The target is an antitermination protein from Moraxellaceae, possibly a single domain of it: MGTDKRLHVLQVVNWKRFSAADWVIQYGVWLNTPTYGQAGAGGGDSSPLAVMIDKADTKKVRQATPIRPDLQINDIEARAVSKVLQEMLARIDLDESRCAWYLILRYEHEWTDKALSIMEQCTIPAARKKQKKALEYFKKRTGCL

The starting antibody Fv, with each chain numbered sequentially, is: VH: QVQLQQSGADLVRPGASVKLSCTASGFRRRLRHMHWVKQRPEQGLEWIGRIDPNFGEIKYAPKFQDKATLTADTSSNTAYLQLSSLTSEDTAVYYCGRFGVDASWGQGTTLTVSS VL: DIVMTQSQKLMSTSVGDRVSITCKASQIVGENLAWYQQKPGQSPKPLIYLISVRHTGVPDRFTGSGSGTDFTLTINNVQSDDLADYFCLQEFSTPFTFGAGTKLELK

However plausible they seem, the structures and binding effects described here are computed predictions, not measurements.

Problem: VH R28 hydrogen-bonds to the backbone of target D45 and rests on S46. VH R30 bonds to the target backbone at W30, L31 and T33, while VL E31 lies against target W101 and forms a salt bridge with R98. What happens with VH R28K, VH R30K and VL E31L together?

Solution: Predicted binding is stronger, and this variant becomes the parent. VH K30 keeps the backbone bonds, whereas VH K28 only grazes target N32. VL L31 gives up the salt bridge but still lies against target R98 and W101. Leucine may suit their nonpolar surfaces, although no single substitution can take the credit.

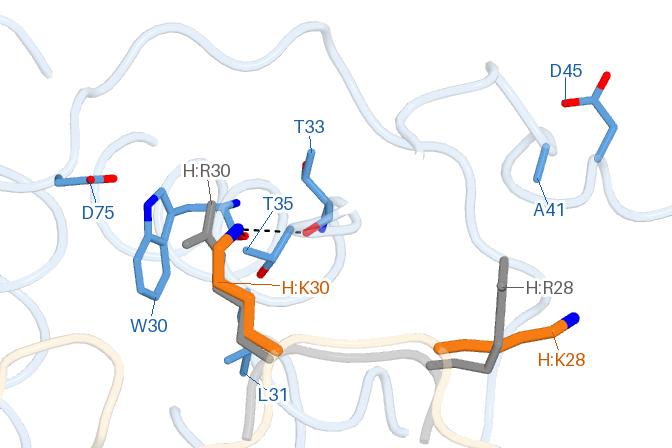
VH R30K and R28K near target W30, L31, T33 and D45, with old side chains gray, new ones orange and target residues blue. Throughout, dashed lines are the polar contacts of just the one model drawn; the text follows the consensus of the predictions, so the two can differ.

Problem: VH R29 touches target N32 and hydrogen-bonds to H109 and the E108 backbone. VH N54 rests on target W30, and VL T56 on target K59. How do VH R29L, VH N54W and VL T56Y fare?

Solution: Predicted binding is far weaker, so the parent stays. The variant cannot be placed reliably on the target, leaving no contacts to explain the loss.

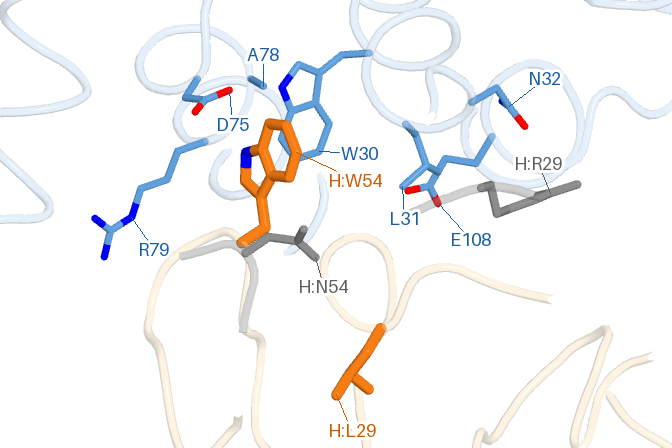
VH R29L and N54W laid onto the parent's pose, near target W30, N32 and E108.

Problem: VH D102 in CDR-H3 grazes target H109, and VL G30 in CDR-L1 just reaches target L94. What do VH D102N and VL G30F do?

Solution: They are predicted to diminish binding and are dropped. VH N102 remains marginal. VL F30 settles against target I92 and L94, but the antibody shifts and VL I28 loses target L94. The ring may be too bulky to fit without disturbing its neighbors.

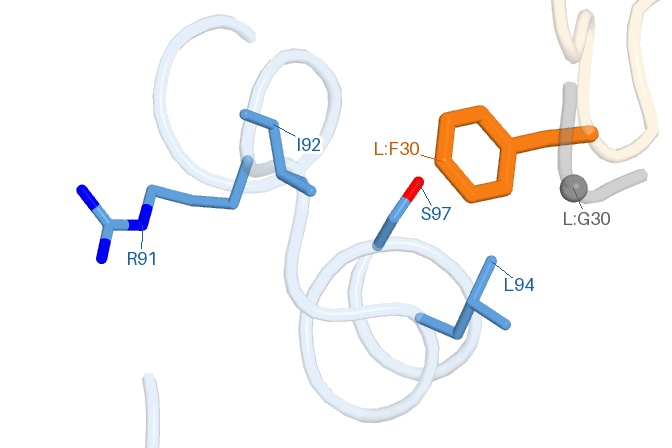
VL G30F beside target R91, I92, L94 and S97.

Problem: VH G100 in CDR-H3 has no steady contact with the target. Does VH G100S matter?

Solution: It is predicted to boost binding and joins the parent. The serine only brushes target W101, while VL Y49 gains a hydrogen bond to target R62. Since serine is less flexible than glycine, the benefit may come from a steadier loop.

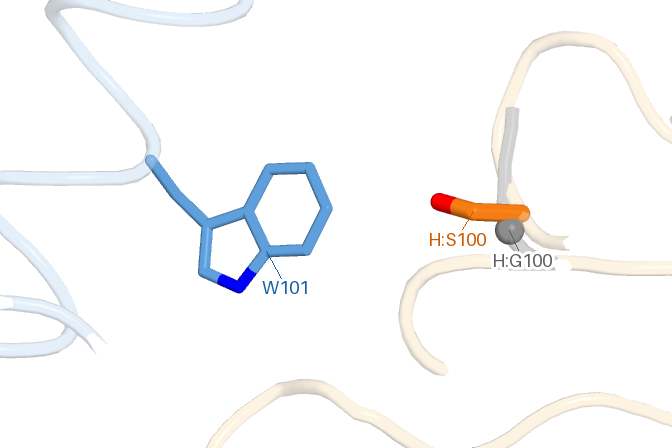
VH G100S beside target W101.

Problem: VH K30 lies against target W30 and L31 and bonds to the backbone there. VH F55 in CDR-H2 contacts target W30 and R79. What follows from VH K30Y with VH F55Q?

Solution: Predicted binding is much weaker, and neither is kept. VH Y30 still touches target W30 but makes none of the backbone bonds, and VH Q55 scarcely reaches target R79. The antibody moves, and VH R32 loses its bond to target S82. Both substitutions probably disturb the patch around target W30, though their shares are unknown.

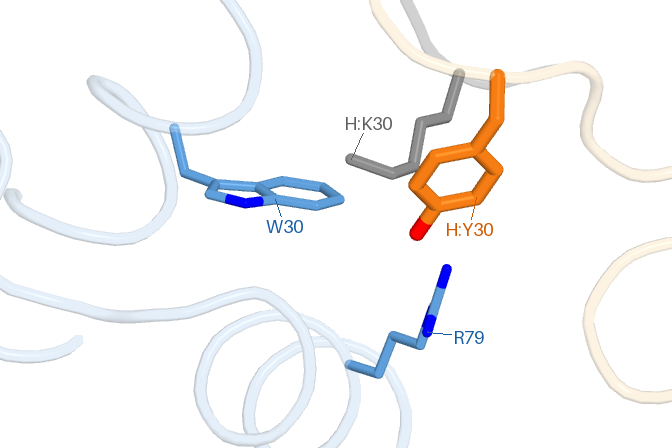
VH K30Y near target W30 and R79, with the parent laid onto the new pose.

Problem: VH K28 skims target N32, P34, I53 and D54. VH R29 touches target N32 and now forms a salt bridge with E108, while VL T56 grazes target T58. What about VH K28H, VH R29I and VL T56K?

Solution: The set is predicted to diminish binding sharply, and the parent stands. No dependable bound arrangement emerges, so the cause remains open.

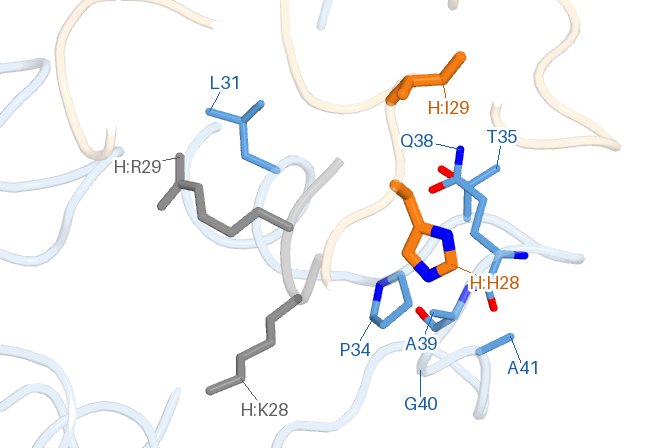
VH R29I and K28H laid onto the parent's pose, near target L31, P34 and T35.

Problem: VL G30 still makes only glancing contact with target L94. What does VL G30Y do alone?

Solution: Predicted binding is weaker, so glycine stays. The tyrosine contacts target I92 and L94 and bonds to the I92 backbone. However, VL N32 loses its packing against target W101, VL Y49 its bond to target R62, and VH E57 a salt bridge with target K83. Accommodating a ring here seems to cost more than it earns.

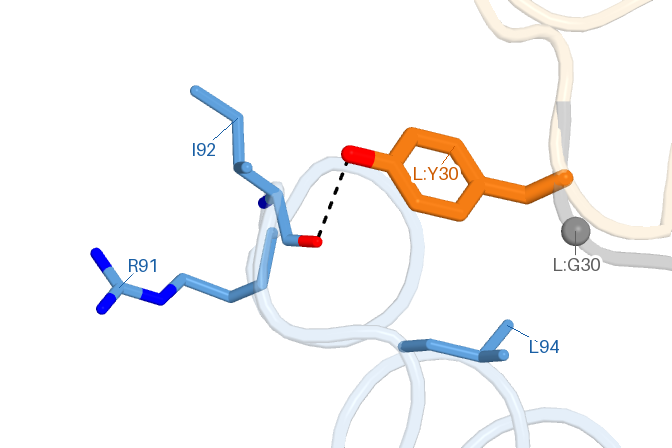
VL G30Y beside target R91, I92 and L94.

Problem: With VH D102 at the fringe of target H109 and VL G30 at the fringe of target L94, how do VH D102T and VL G30N fare?

Solution: The pair is predicted to boost binding, and both carry forward. VL N30 touches target L94 and hydrogen-bonds to the backbone of R91 and I92. VL L31 and VL F92 gain packing nearby, although bonds to target R62 are lost. VH T102 only grazes target H109, so the compact amide is the likelier contributor, but it is not tested alone.

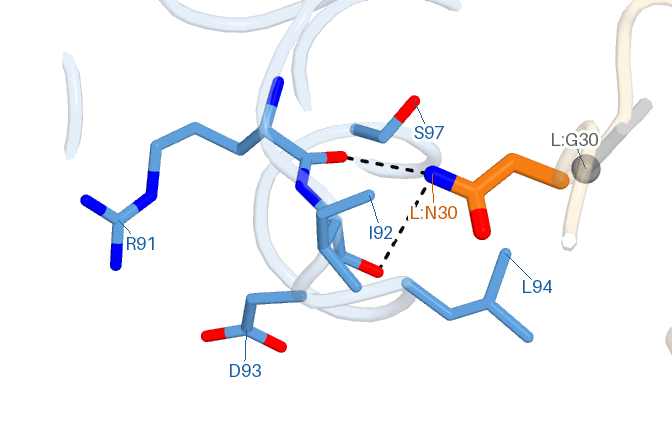
VL G30N beside target R91, I92, D93 and L94.

Problem: VH R29 in CDR-H1 lies against target N32 and E108 and bonds to the E108 backbone. What is the effect of VH R29S?

Solution: Predicted binding is about the same, and the parent is retained. Serine keeps only the contact with target N32, and VL V53 loses target W111. The arginine's reach to target E108 apparently adds little net benefit.

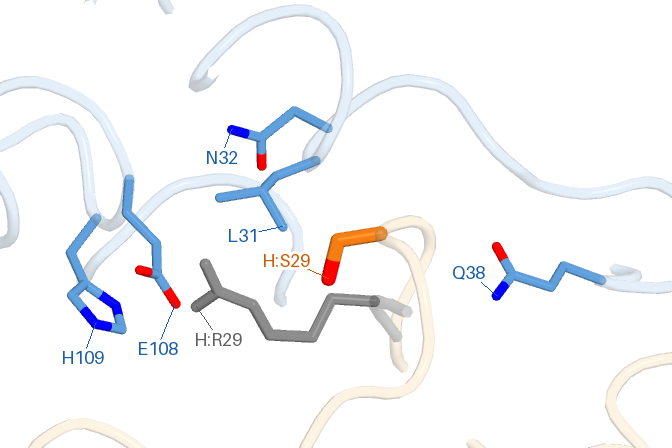
VH R29S near target N32, E108 and H109.

Problem: VH K30 bonds to the target backbone at W30, L31 and T33. VL L50 in CDR-L2 sits against target W101 and L105. What comes of VH K30W with VL L50V?

Solution: Predicted binding is far weaker, and both are discarded. VH W30 touches target L31 without the backbone bonds, and the shorter VL V50 no longer reaches target L105. The antibody shifts, with VH R29 finding new partners. As with tyrosine, an aromatic at VH 30 seems unable to replace lysine's bonding, though the valine may also contribute.

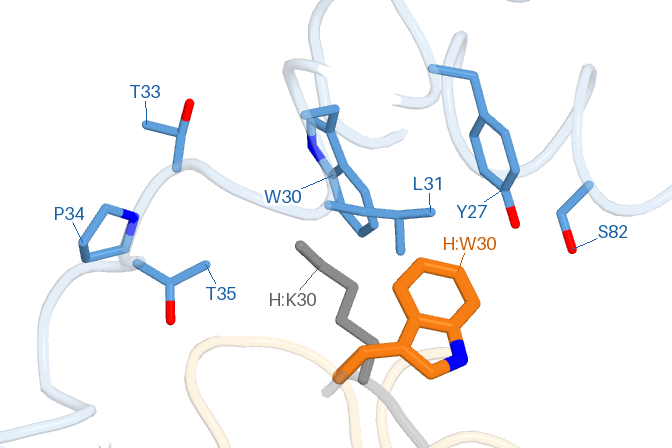
VH K30W among target Y27, W30, L31 and T33.

Problem: VH N54 rests on target W30, VH S100 brushes target W101, and VH V101 contacts target H109. How does the parent respond to VH N54W, S100M and V101R?

Solution: Together they are predicted to diminish binding greatly, so none is adopted. VH W54 meets target T35 instead of W30, VH M100 presses on target W101, and VH R101 stays against target H109. The pose changes, and VL Y49 loses target W111. The combined bulk may push the antibody out of place.

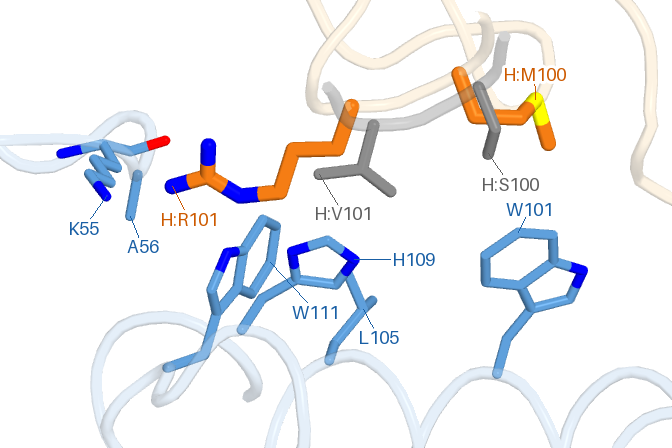
VH V101R and S100M near target W101, L105, H109 and W111.

Problem: VH T102 makes only faint contact with target H109. What does VH T102S change?

Solution: Predicted binding is essentially unchanged, and threonine stays. The pose shifts, but serine brushes the same histidine, suggesting that threonine's methyl group matters little.

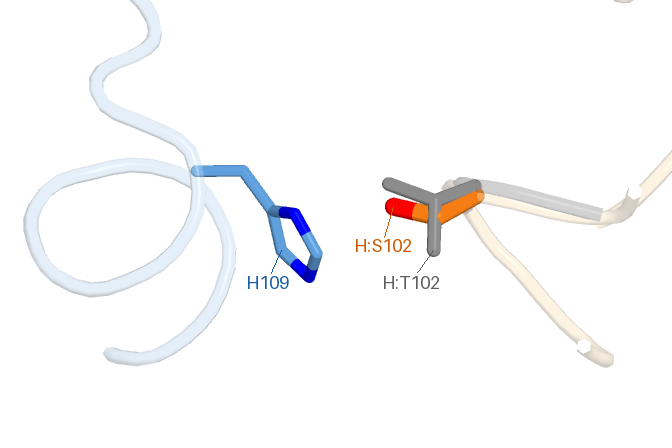
VH T102S beside target H109, with the parent laid onto the new pose.

Problem: VH R29 contacts target N32 and E108, and VL L50 contacts target W101 and L105. What if VH R29S comes with VL L50F?

Solution: Predicted binding is weaker, and the parent remains. VH S29 touches target N32, while VL F50 keeps leucine's partners and adds target M119. The antibody shifts, breaking the bonds from VH R32 to target Y27 and S82 and from VL N30 to target R91. Because the serine alone is neutral, the larger phenylalanine is the likely cause, at least in this pairing.

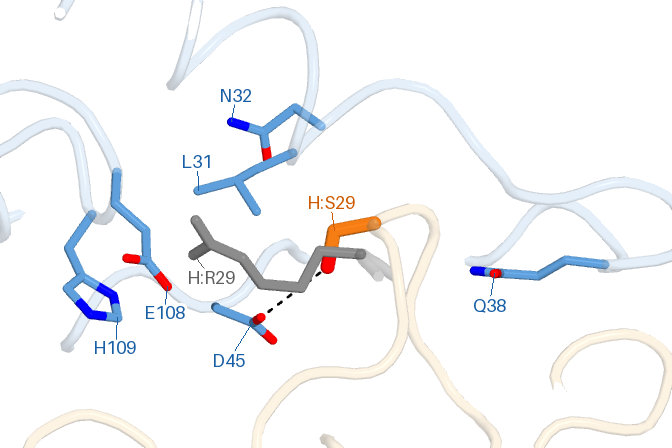
VH R29S near target N32, D45, E108 and H109.

Problem: VH K28 now skims target N32, A41 and G43. What happens when VH K28R restores the starting residue?

Solution: Predicted binding holds about level, so lysine stays. Arginine rests on target S46 and bonds to its backbone, a contact that appears to be worth little.

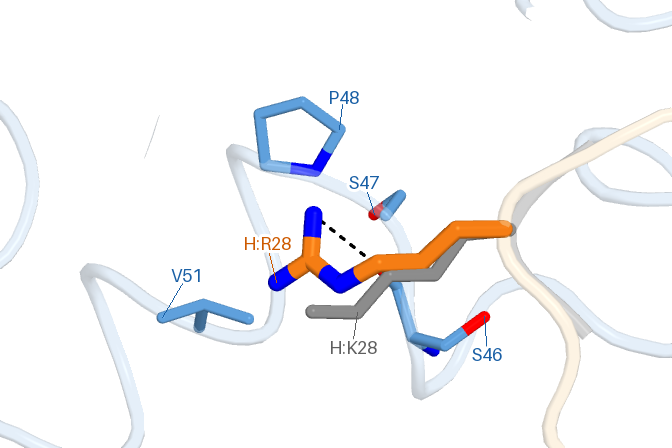
VH K28R near target S46, S47, P48 and V51, with the parent laid onto the new pose.

The best design carries VH R28K, R30K, G100S and D102T with VL G30N and E31L. Its interface is modelled with confidence, and its predicted binding is far stronger than at the start: VH: QVQLQQSGADLVRPGASVKLSCTASGFKRKLRHMHWVKQRPEQGLEWIGRIDPNFGEIKYAPKFQDKATLTADTSSNTAYLQLSSLTSEDTAVYYCGRFSVTASWGQGTTLTVSS VL: DIVMTQSQKLMSTSVGDRVSITCKASQIVNLNLAWYQQKPGQSPKPLIYLISVRHTGVPDRFTGSGSGTDFTLTINNVQSDDLADYFCLQEFSTPFTFGAGTKLELK

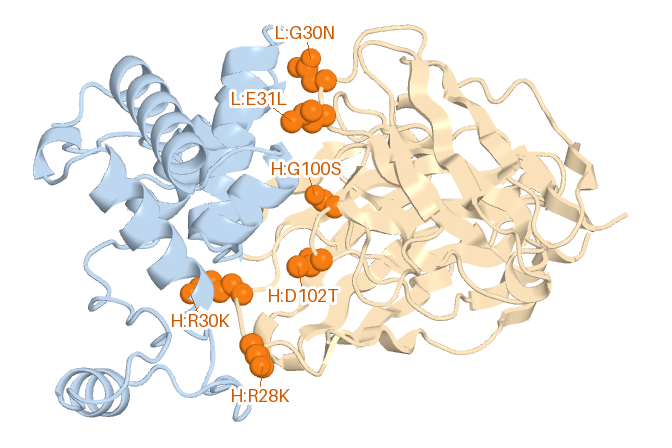
The final complex, with the target pale blue, the binder pale orange and side chains that differ from the start as orange spheres.

What, then, does this target want? Around target W30 and L31, the predictions favor a slender, positively charged donor such as lysine at VH 30 to bond with the backbone. VH R32 supports it by bonding to target Y27 and S82. VH N54 and the aromatic VH F55 cover target W30, and the acidic VH E57 pairs with target R79.

Around target W101, they favor medium-sized nonpolar side chains, with leucine at VL 31 and VL 50, alongside a hydrogen bond from VL N32 and a small serine at VH 100. At target R91 and I92, they favor a compact hydrogen-bonding asparagine at VL 30, with VL F92 packing nearby.

There is latitude for lysine or arginine at VH 28, arginine or serine at VH 29, and threonine or serine at VH 102. The predictions argue against aromatics at VL 30 and, from combined substitutions only, at VH 30, VH 54 and VL 50. A larger side chain that gains local contacts here often comes with losses elsewhere in the interface.